An exposed patch of aliphatic side chains bordered by charged ones poses a double problem: a binder has to shield the hydrocarbon from water without leaving polar groups stranded. Archaeal ribonuclease P protein component 4 presents such a patch, assembled from helices, strands and loops, and it was the target of the nanobody described here. Every structure was a model, and whether a mutation strengthened, weakened or maintained binding was decided by computation rather than measurement.

Target sequence: MNQRKKYAQRIARERIKILFSLAQERALEGDEELARRYVEHMVNLSKKYNVRIPRDMKRMYCKKCHTFLLPGKTAQVRLKKGKVVIKCLRCGAYKRYVYRK

Starting nanobody: QVQLQESGGGLVQAGGSLRLSCAASGRTDDIYSMGWFRQAPGKEREFVAAIGLLFNITKYVDSVKGRFTISRDNSKNTVYLEMNSLKPEDTAVYYCGAPDKNTYRFYREELYAYWGQGTQVTVSS

Structure prediction before any mutation:
Amino acid sequence: MNQRKKYAQRIARERIKILFSLAQERALEGDEELARRYVEHMVNLSKKYNVRIPRDMKRMYCKKCHTFLLPGKTAQVRLKKGKVVIKCLRCGAYKRYVYRK
Amino acid sequence: QVQLQESGGGLVQAGGSLRLSCAASGRTDDIYSMGWFRQAPGKEREFVAAIGLLFNITKYVDSVKGRFTISRDNSKNTVYLEMNSLKPEDTAVYYCGAPDKNTYRFYREELYAYWGQGTQVTVSS
Repeated sequence: MNQRKKYAQRIARERIKILFSLAQERALEGDEELARRYVEHMVNLSKKYNVRIPRDMKRMYCKKCHTFLLPGKTAQVRLKKGKVVIKCLRCGAYKRYVYRK
Repeated sequence: QVQLQESGGGLVQAGGSLRLSCAASGRTDDIYSMGWFRQAPGKEREFVAAIGLLFNITKYVDSVKGRFTISRDNSKNTVYLEMNSLKPEDTAVYYCGAPDKNTYRFYREELYAYWGQGTQVTVSS
């Protein structure tokens, strides 16, 4: 295995965690545009270094417009028989996942 | 009806650590987030930290950032507050609570419908 590539991917994963935390903090403080820019940066790191963004983080932003998803502000979140249905209120995109886990 | 039960409080020296737990029971399908508030003698109750149970959105009051960590177990019925680098100013009764609606404003006390009885945390110098 290429040790340089493995090291770079480890750093990228750490930076993605930091950017996610910043995006969440900015969104909760009402700075929606800056939160979106942090999401865009973490997505770009994921592409550049070919590292996956954790599923728990992917659920928290809109794949289409990169808006950080906040229930009742930027997202409509409904629970339907063990499934979570999320609508982005900025671009209208939908996502869903099984709630049980 | 949702019941919340805190545990893990106690006496600790400054610089020490404690882990608080809050277990939810009853109609837990009716809660979407859980939070911690604290009230020191002679002060108003203040927000400490909260976490969303469908989303892992977290928020902390500035005075505990970097020292406290809120988390939950996989069941989503128990929330933890890991308190590190404790200071005498952290001495308070800590209350666990939950809003009855899915809201990102889980730092606002007036939106909370369910409360535990509180657990005492005392940090000695």

Residues were numbered sequentially along each chain, without an antibody numbering scheme. Initially, the binder's CDR2 loop laid Leu54, Phe55 and Ile57 against the target, while Asn102 and Tyr104 of CDR3 met the target loop around Pro71. Each trial was built on and compared with the best design so far, called the template.

In trial 1, Ser33Gly in CDR1 weakened predicted binding. Ser33 had made no persistent contact with the target, yet the variant could not be placed reliably. Contacts did not explain this, although glycine may have loosened the support beneath the binding loops.

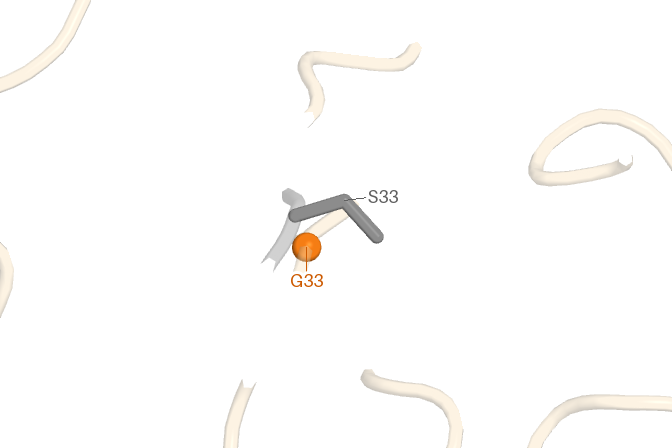
Ser33Gly, with no target residue near enough to draw; close-ups show the old side chain in gray, the new one in orange and target residues in blue. Each close-up shows one of several predicted models, with close polar atoms joined by dashes; the discussion ignores those that don't recur across predictions.

Trial 2 combined Ile57Leu and Thr58Tyr in CDR2, and predicted binding became much stronger. Leu57 kept isoleucine's contacts with the target's Gln24, Leu28 and Met60 and also reached Leu70, perhaps because leucine branches farther from the backbone. Tyr58 preserved the main-chain hydrogen bond to target Gln24 and added packing against it. Binder Leu54 gained target Leu79, while binder Lys59 lost its salt bridge to Glu29. The credit could not be divided here, and both mutations entered the template.

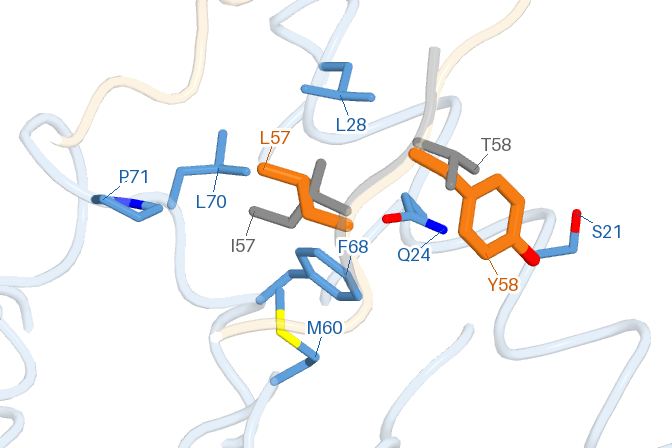
Ile57Leu and Thr58Tyr among target Gln24, Leu28, Met60 and Leu70.

Gly52Leu, in CDR2, gave weaker predicted binding in trial 3. The leucine touched target Pro71, where glycine had made no lasting contact, but binder Leu57 lost Leu28 and Leu70, and binder Leu54 lost Leu79. The added bulk probably nudged the loop out of its seat.

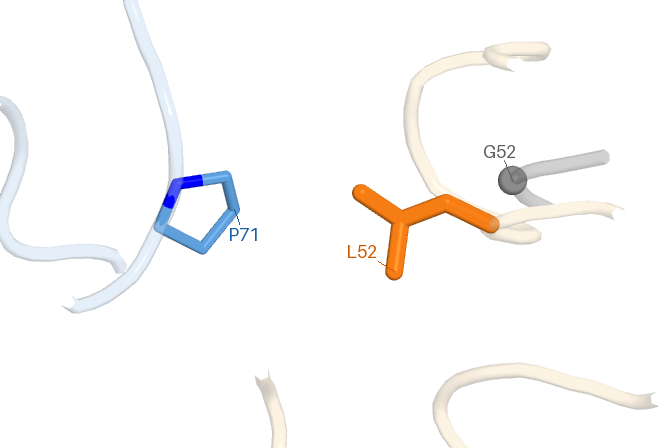
Gly52Leu beside target Pro71.

With Leu57Pro in trial 4, predicted binding was far weaker. Leucine had bridged the target's Gln24, Leu28, Met60 and Leu70, whereas the proline variant had no dependable binding geometry. Proline has little reach and restricts the backbone, and either property could have disrupted CDR2.

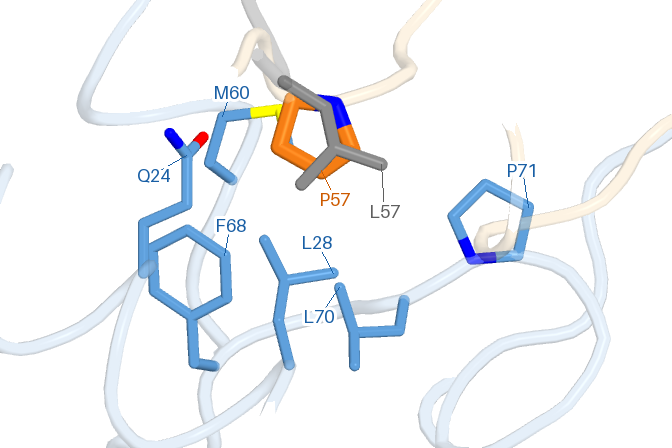
Leu57Pro with target Gln24, Leu28, Met60 and Leu70.

Trial 5 paired Leu54Ile in CDR2 with Tyr104Asn in CDR3 and greatly weakened predicted binding. Leu54 had rested on the target's Leu79 and Tyr99, and Tyr104 on Leu28, Leu70 and Lys73. No credible complex emerged. Exchanging a broad ring for a small amide was a plausible cause, but the altered branching at position 54 could also have contributed.

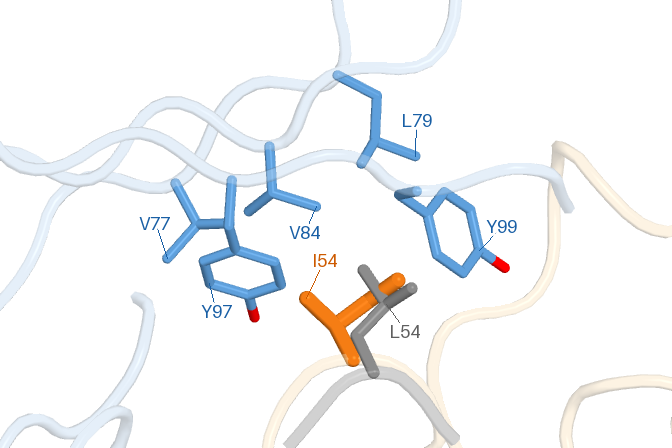
Leu54Ile near target Val77, Leu79 and Tyr99.

Tyr32Ala in CDR1 and Tyr58Thr in CDR2 left predicted binding about the same in trial 6, and the template stood. Ala32 gave up tyrosine's contact with target Leu79. Thr58 no longer packed against target Gln24 but kept the main-chain hydrogen bond. Both rings therefore seemed dispensable, which pointed to Leu57 as the likelier source of the gain in trial 2.

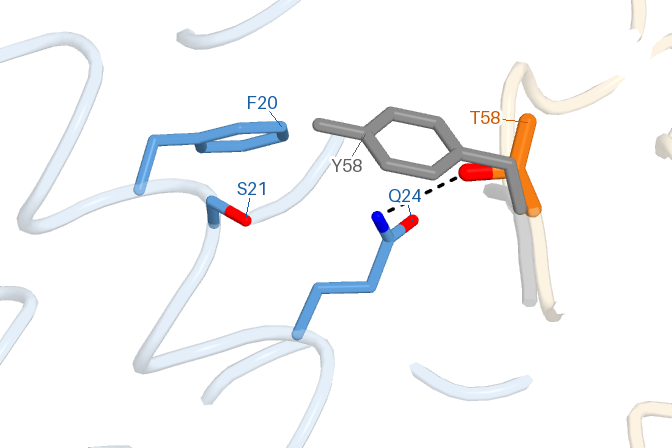
Tyr58Thr beside target Phe20, Ser21 and Gln24.

Predicted binding was weaker in trial 7, which introduced Thr28Glu in CDR1 and Lys59Ile in CDR2. The binder's position 28 lost its main-chain hydrogen bond to target Lys101. Ile59 still touched target Leu28, as lysine had, but binder Leu57 and Tyr104 both lost that residue. Isoleucine also removed a positive charge near target Glu29. The loss could not be assigned to either mutation alone.

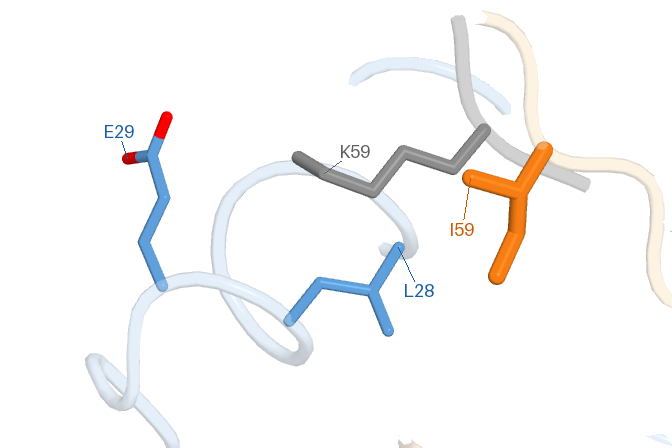
Lys59Ile next to target Leu28 and Glu29.

Leu57Val and Tyr58Met, neighbors in CDR2, made predicted binding much weaker in trial 8. The model no longer settled on an interface, leaving neither Leu57's hydrophobic contacts nor Tyr58's hold on target Gln24 assured. Since position 58 had already tolerated threonine, the shorter, β-branched valine was the more likely cause, though it was not isolated.

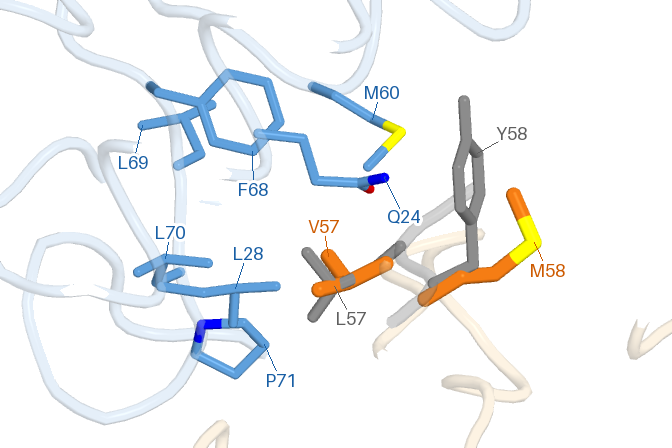
Leu57Val and Tyr58Met with target Gln24, Leu28, Met60 and Leu70.

Trial 9, with Tyr58Gly in CDR2 and Thr103Val in CDR3, also gave far weaker predicted binding. Tyr58 had engaged target Gln24, Thr103 had only grazed target Pro71, and the variant's placement was uncertain. Glycine may have made the hydrogen-bonding backbone too flexible, or the hydroxyl of Thr103 may have helped organize CDR3.

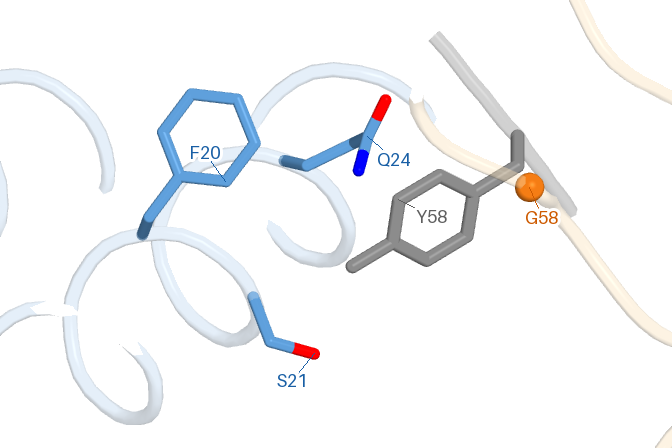
Tyr58Gly near target Phe20, Ser21 and Gln24, with the variant laid onto the earlier design's pose.

In trial 10, Asp29Thr in CDR1 made no appreciable difference to predicted binding and was not retained. Aspartate had merely brushed the target's Tyr99 and Lys101, and threonine made no regular contact. A charge at this rim position evidently contributed little.

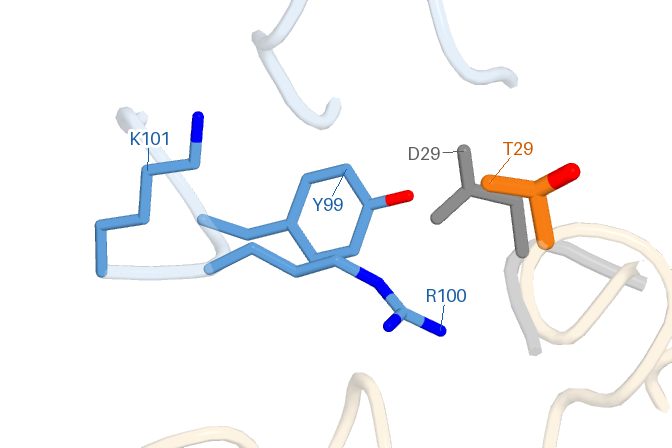
Asp29Thr near target Tyr99, Arg100 and Lys101.

Phe55Trp, in CDR2, weakened predicted binding in trial 11. Phenylalanine had lain against the target's Met60, Pro71, Val77 and Ile86, and tryptophan kept all but Ile86. New packing by binder Asn74 and Lys76, on target Lys101 and Tyr99 respectively, did not compensate. The indole was probably too broad to settle into this hollow.

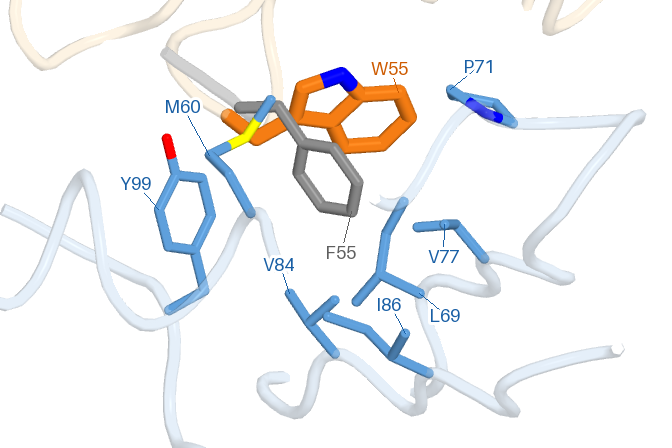
Phe55Trp among target Met60, Pro71, Val77 and Ile86.

Thr28Asp in CDR1 together with Leu57Met in CDR2 produced weaker predicted binding in trial 12. Asp28 traded the main-chain hydrogen bond to target Lys101 for a salt bridge. Met57 kept target Met60 and reached Pro71 but abandoned Gln24, Leu28 and Leu70. An exposed ion pair may have been poor compensation for that packing, although the mutations were not separated.

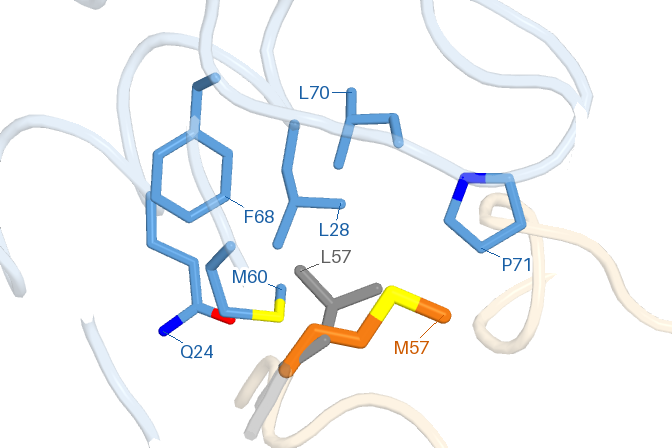
Leu57Met with target Gln24, Leu28, Met60, Leu70 and Pro71.

Phe55Leu strengthened predicted binding in trial 13 and was carried into the template. Leu55 retained the target's Met60, Pro71 and Ile86 but lost Val77, and binder Leu54 lost Leu79. The gain thus came without added contacts. Taken with the tryptophan result, it suggested that a compact side chain fitted the hollow more comfortably than a rigid ring.

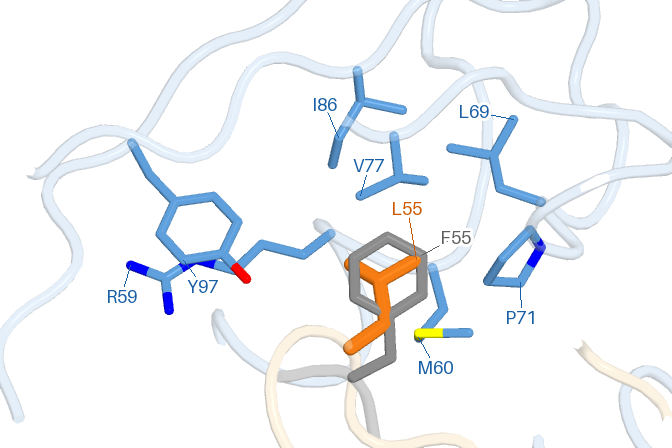
Phe55Leu among target Met60, Pro71, Val77 and Ile86.

Predicted binding was essentially unchanged by Leu55Gln and Tyr58Trp in trial 14, so neither was kept. Gln55 lost target Pro71 and Ile86, but packed on Met60 and Val77 and hydrogen-bonded to the backbone of Leu69, which may have offset the cost of burying an amide. Trp58 maintained the interactions with target Gln24 and extended to Phe20. A gain at one position could have masked a loss at the other.

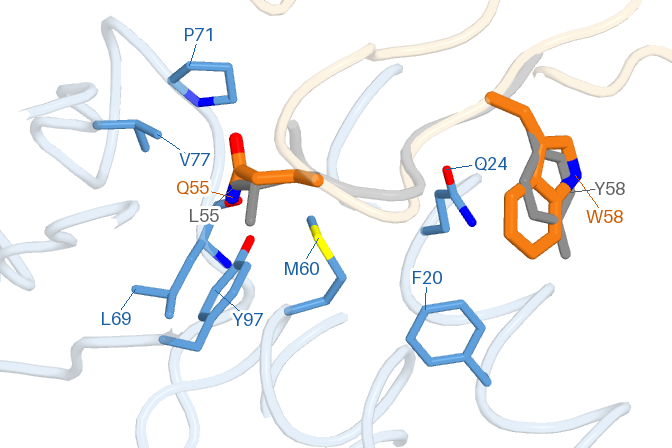
Leu55Gln and Tyr58Trp with target Phe20, Gln24, Met60, Leu69 and Val77.

Trial 15 combined Leu55Phe with Leu57Val, and predicted binding was much weaker. Phe55 added the target's Leu69 and Val77, Val57 touched the same residues as leucine, and binder Lys59 regained its salt bridge to Glu29. The contacts therefore did not account for the result. Reversing trial 13 presumably explained part of it, and valine, as suspected in trial 8, may have filled its site less snugly.

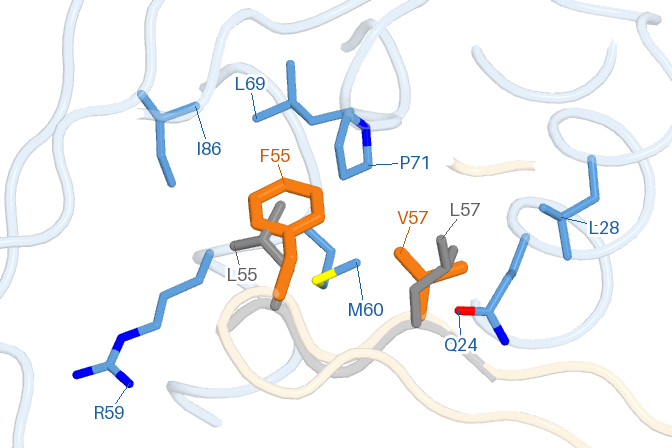
Leu55Phe and Leu57Val with target Gln24, Leu28, Met60, Pro71 and Ile86.

In trial 16, Asn56Ile and Lys59Ser in CDR2 left predicted binding far weaker. Asn56 had only skimmed the target's Gln24, Asp56 and Met60, whereas isoleucine pressed against Asp56, a poor partner for hydrocarbon. Ser59 lost lysine's packing on target Leu28 along with its charge, and binder Tyr58 stopped packing on Gln24. Either mutation could have been responsible.

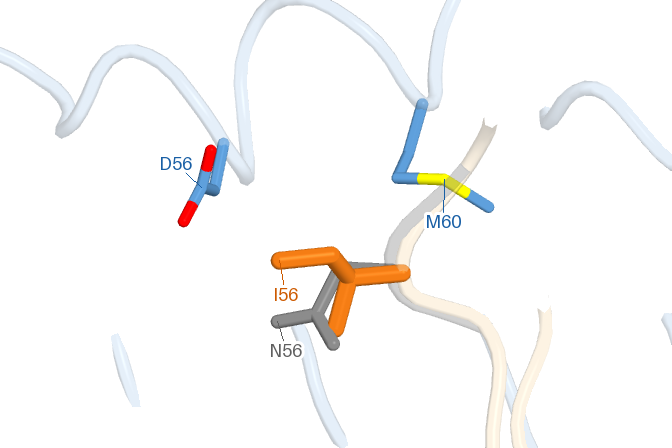
Asn56Ile beside target Asp56 and Met60.

Asn56Gly and Tyr58Ile gave stronger predicted binding in trial 17, and both joined the template. Gly56 lightly touched the target's Gln24 and Met60 and stayed clear of Asp56, while Ile58 kept only the main-chain hydrogen bond to Gln24. Binder Lys59 again paired with target Glu29, although framework Arg72 approached the like-charged target Arg59. Glycine may have eased the CDR2 turn, but its effect was not separated from that of isoleucine.

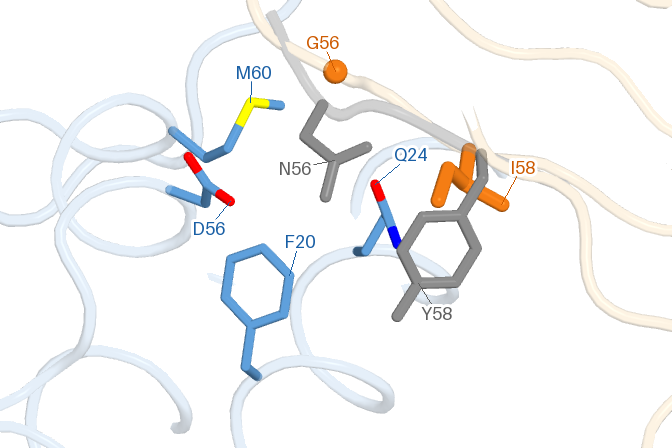
Asn56Gly and Tyr58Ile with target Phe20, Gln24, Asp56 and Met60.

Tyr104Phe, in CDR3, left predicted binding about level in trial 18 and was not adopted. Like tyrosine, phenylalanine packed on the target's Leu70 and Lys73 and formed a backbone-to-backbone hydrogen bond with Pro71. Binder Asn74 picked up contacts with target Tyr99. The hydroxyl at position 104 appeared unnecessary.

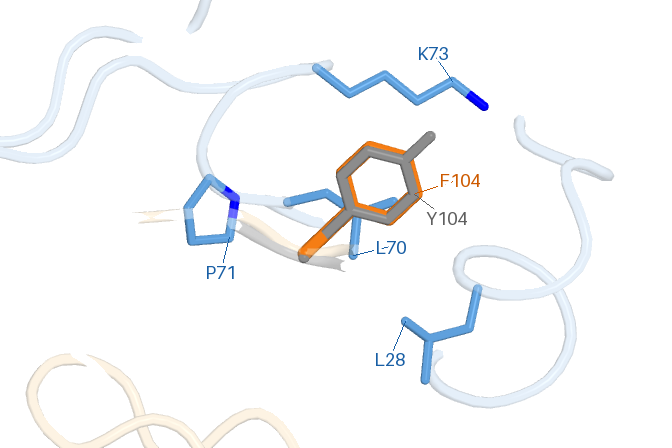
Tyr104Phe with target Leu28, Leu70, Pro71 and Lys73.

The best design overall came from trial 17 and differed from the start by Phe55Leu, Asn56Gly, Ile57Leu and Thr58Ile. Its predicted binding was far stronger than that of the starting nanobody, and its interface was modelled with confidence.

Final nanobody: QVQLQESGGGLVQAGGSLRLSCAASGRTDDIYSMGWFRQAPGKEREFVAAIGLLLGLIKYVDSVKGRFTISRDNSKNTVYLEMNSLKPEDTAVYYCGAPDKNTYRFYREELYAYWGQGTQVTVSS

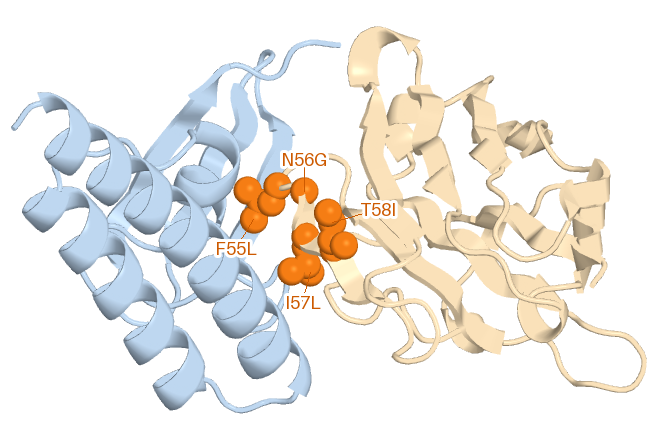
The final complex, with the target in pale blue, the binder in pale orange and side chains that differ from the start as orange spheres.

The predictions favored a CDR2 bearing closely fitted leucines. Binder position 57 was best served by leucine, spanning the target's helical Gln24, Leu28 and Met60 and the loop residue Leu70. Position 55 preferred leucine to an aromatic ring against Met60 and the strand residues Val77 and Ile86, with glutamine a possible alternative. Leu54 covered the target's Val77, Val84 and Tyr99. Position 58 worked mainly through its backbone bond to Gln24 and accepted varied side chains, the best design pairing isoleucine there with glycine at 56.

Around this core, the models favored keeping an aromatic ring at binder position 104 against target Leu70 and Lys73, and Lys59 lying across target Leu28 toward Glu29. Binder Asn102 on Pro71 and Lys65 paired with Glu25 also persisted, though neither was varied. The predictions disfavored leucine at 52, glycine at 33, tryptophan at 55 and proline at 57. On the less certain evidence of paired mutations, they also argued against valine or methionine at 57, isoleucine at 56, glycine at 58 and removal of Lys59.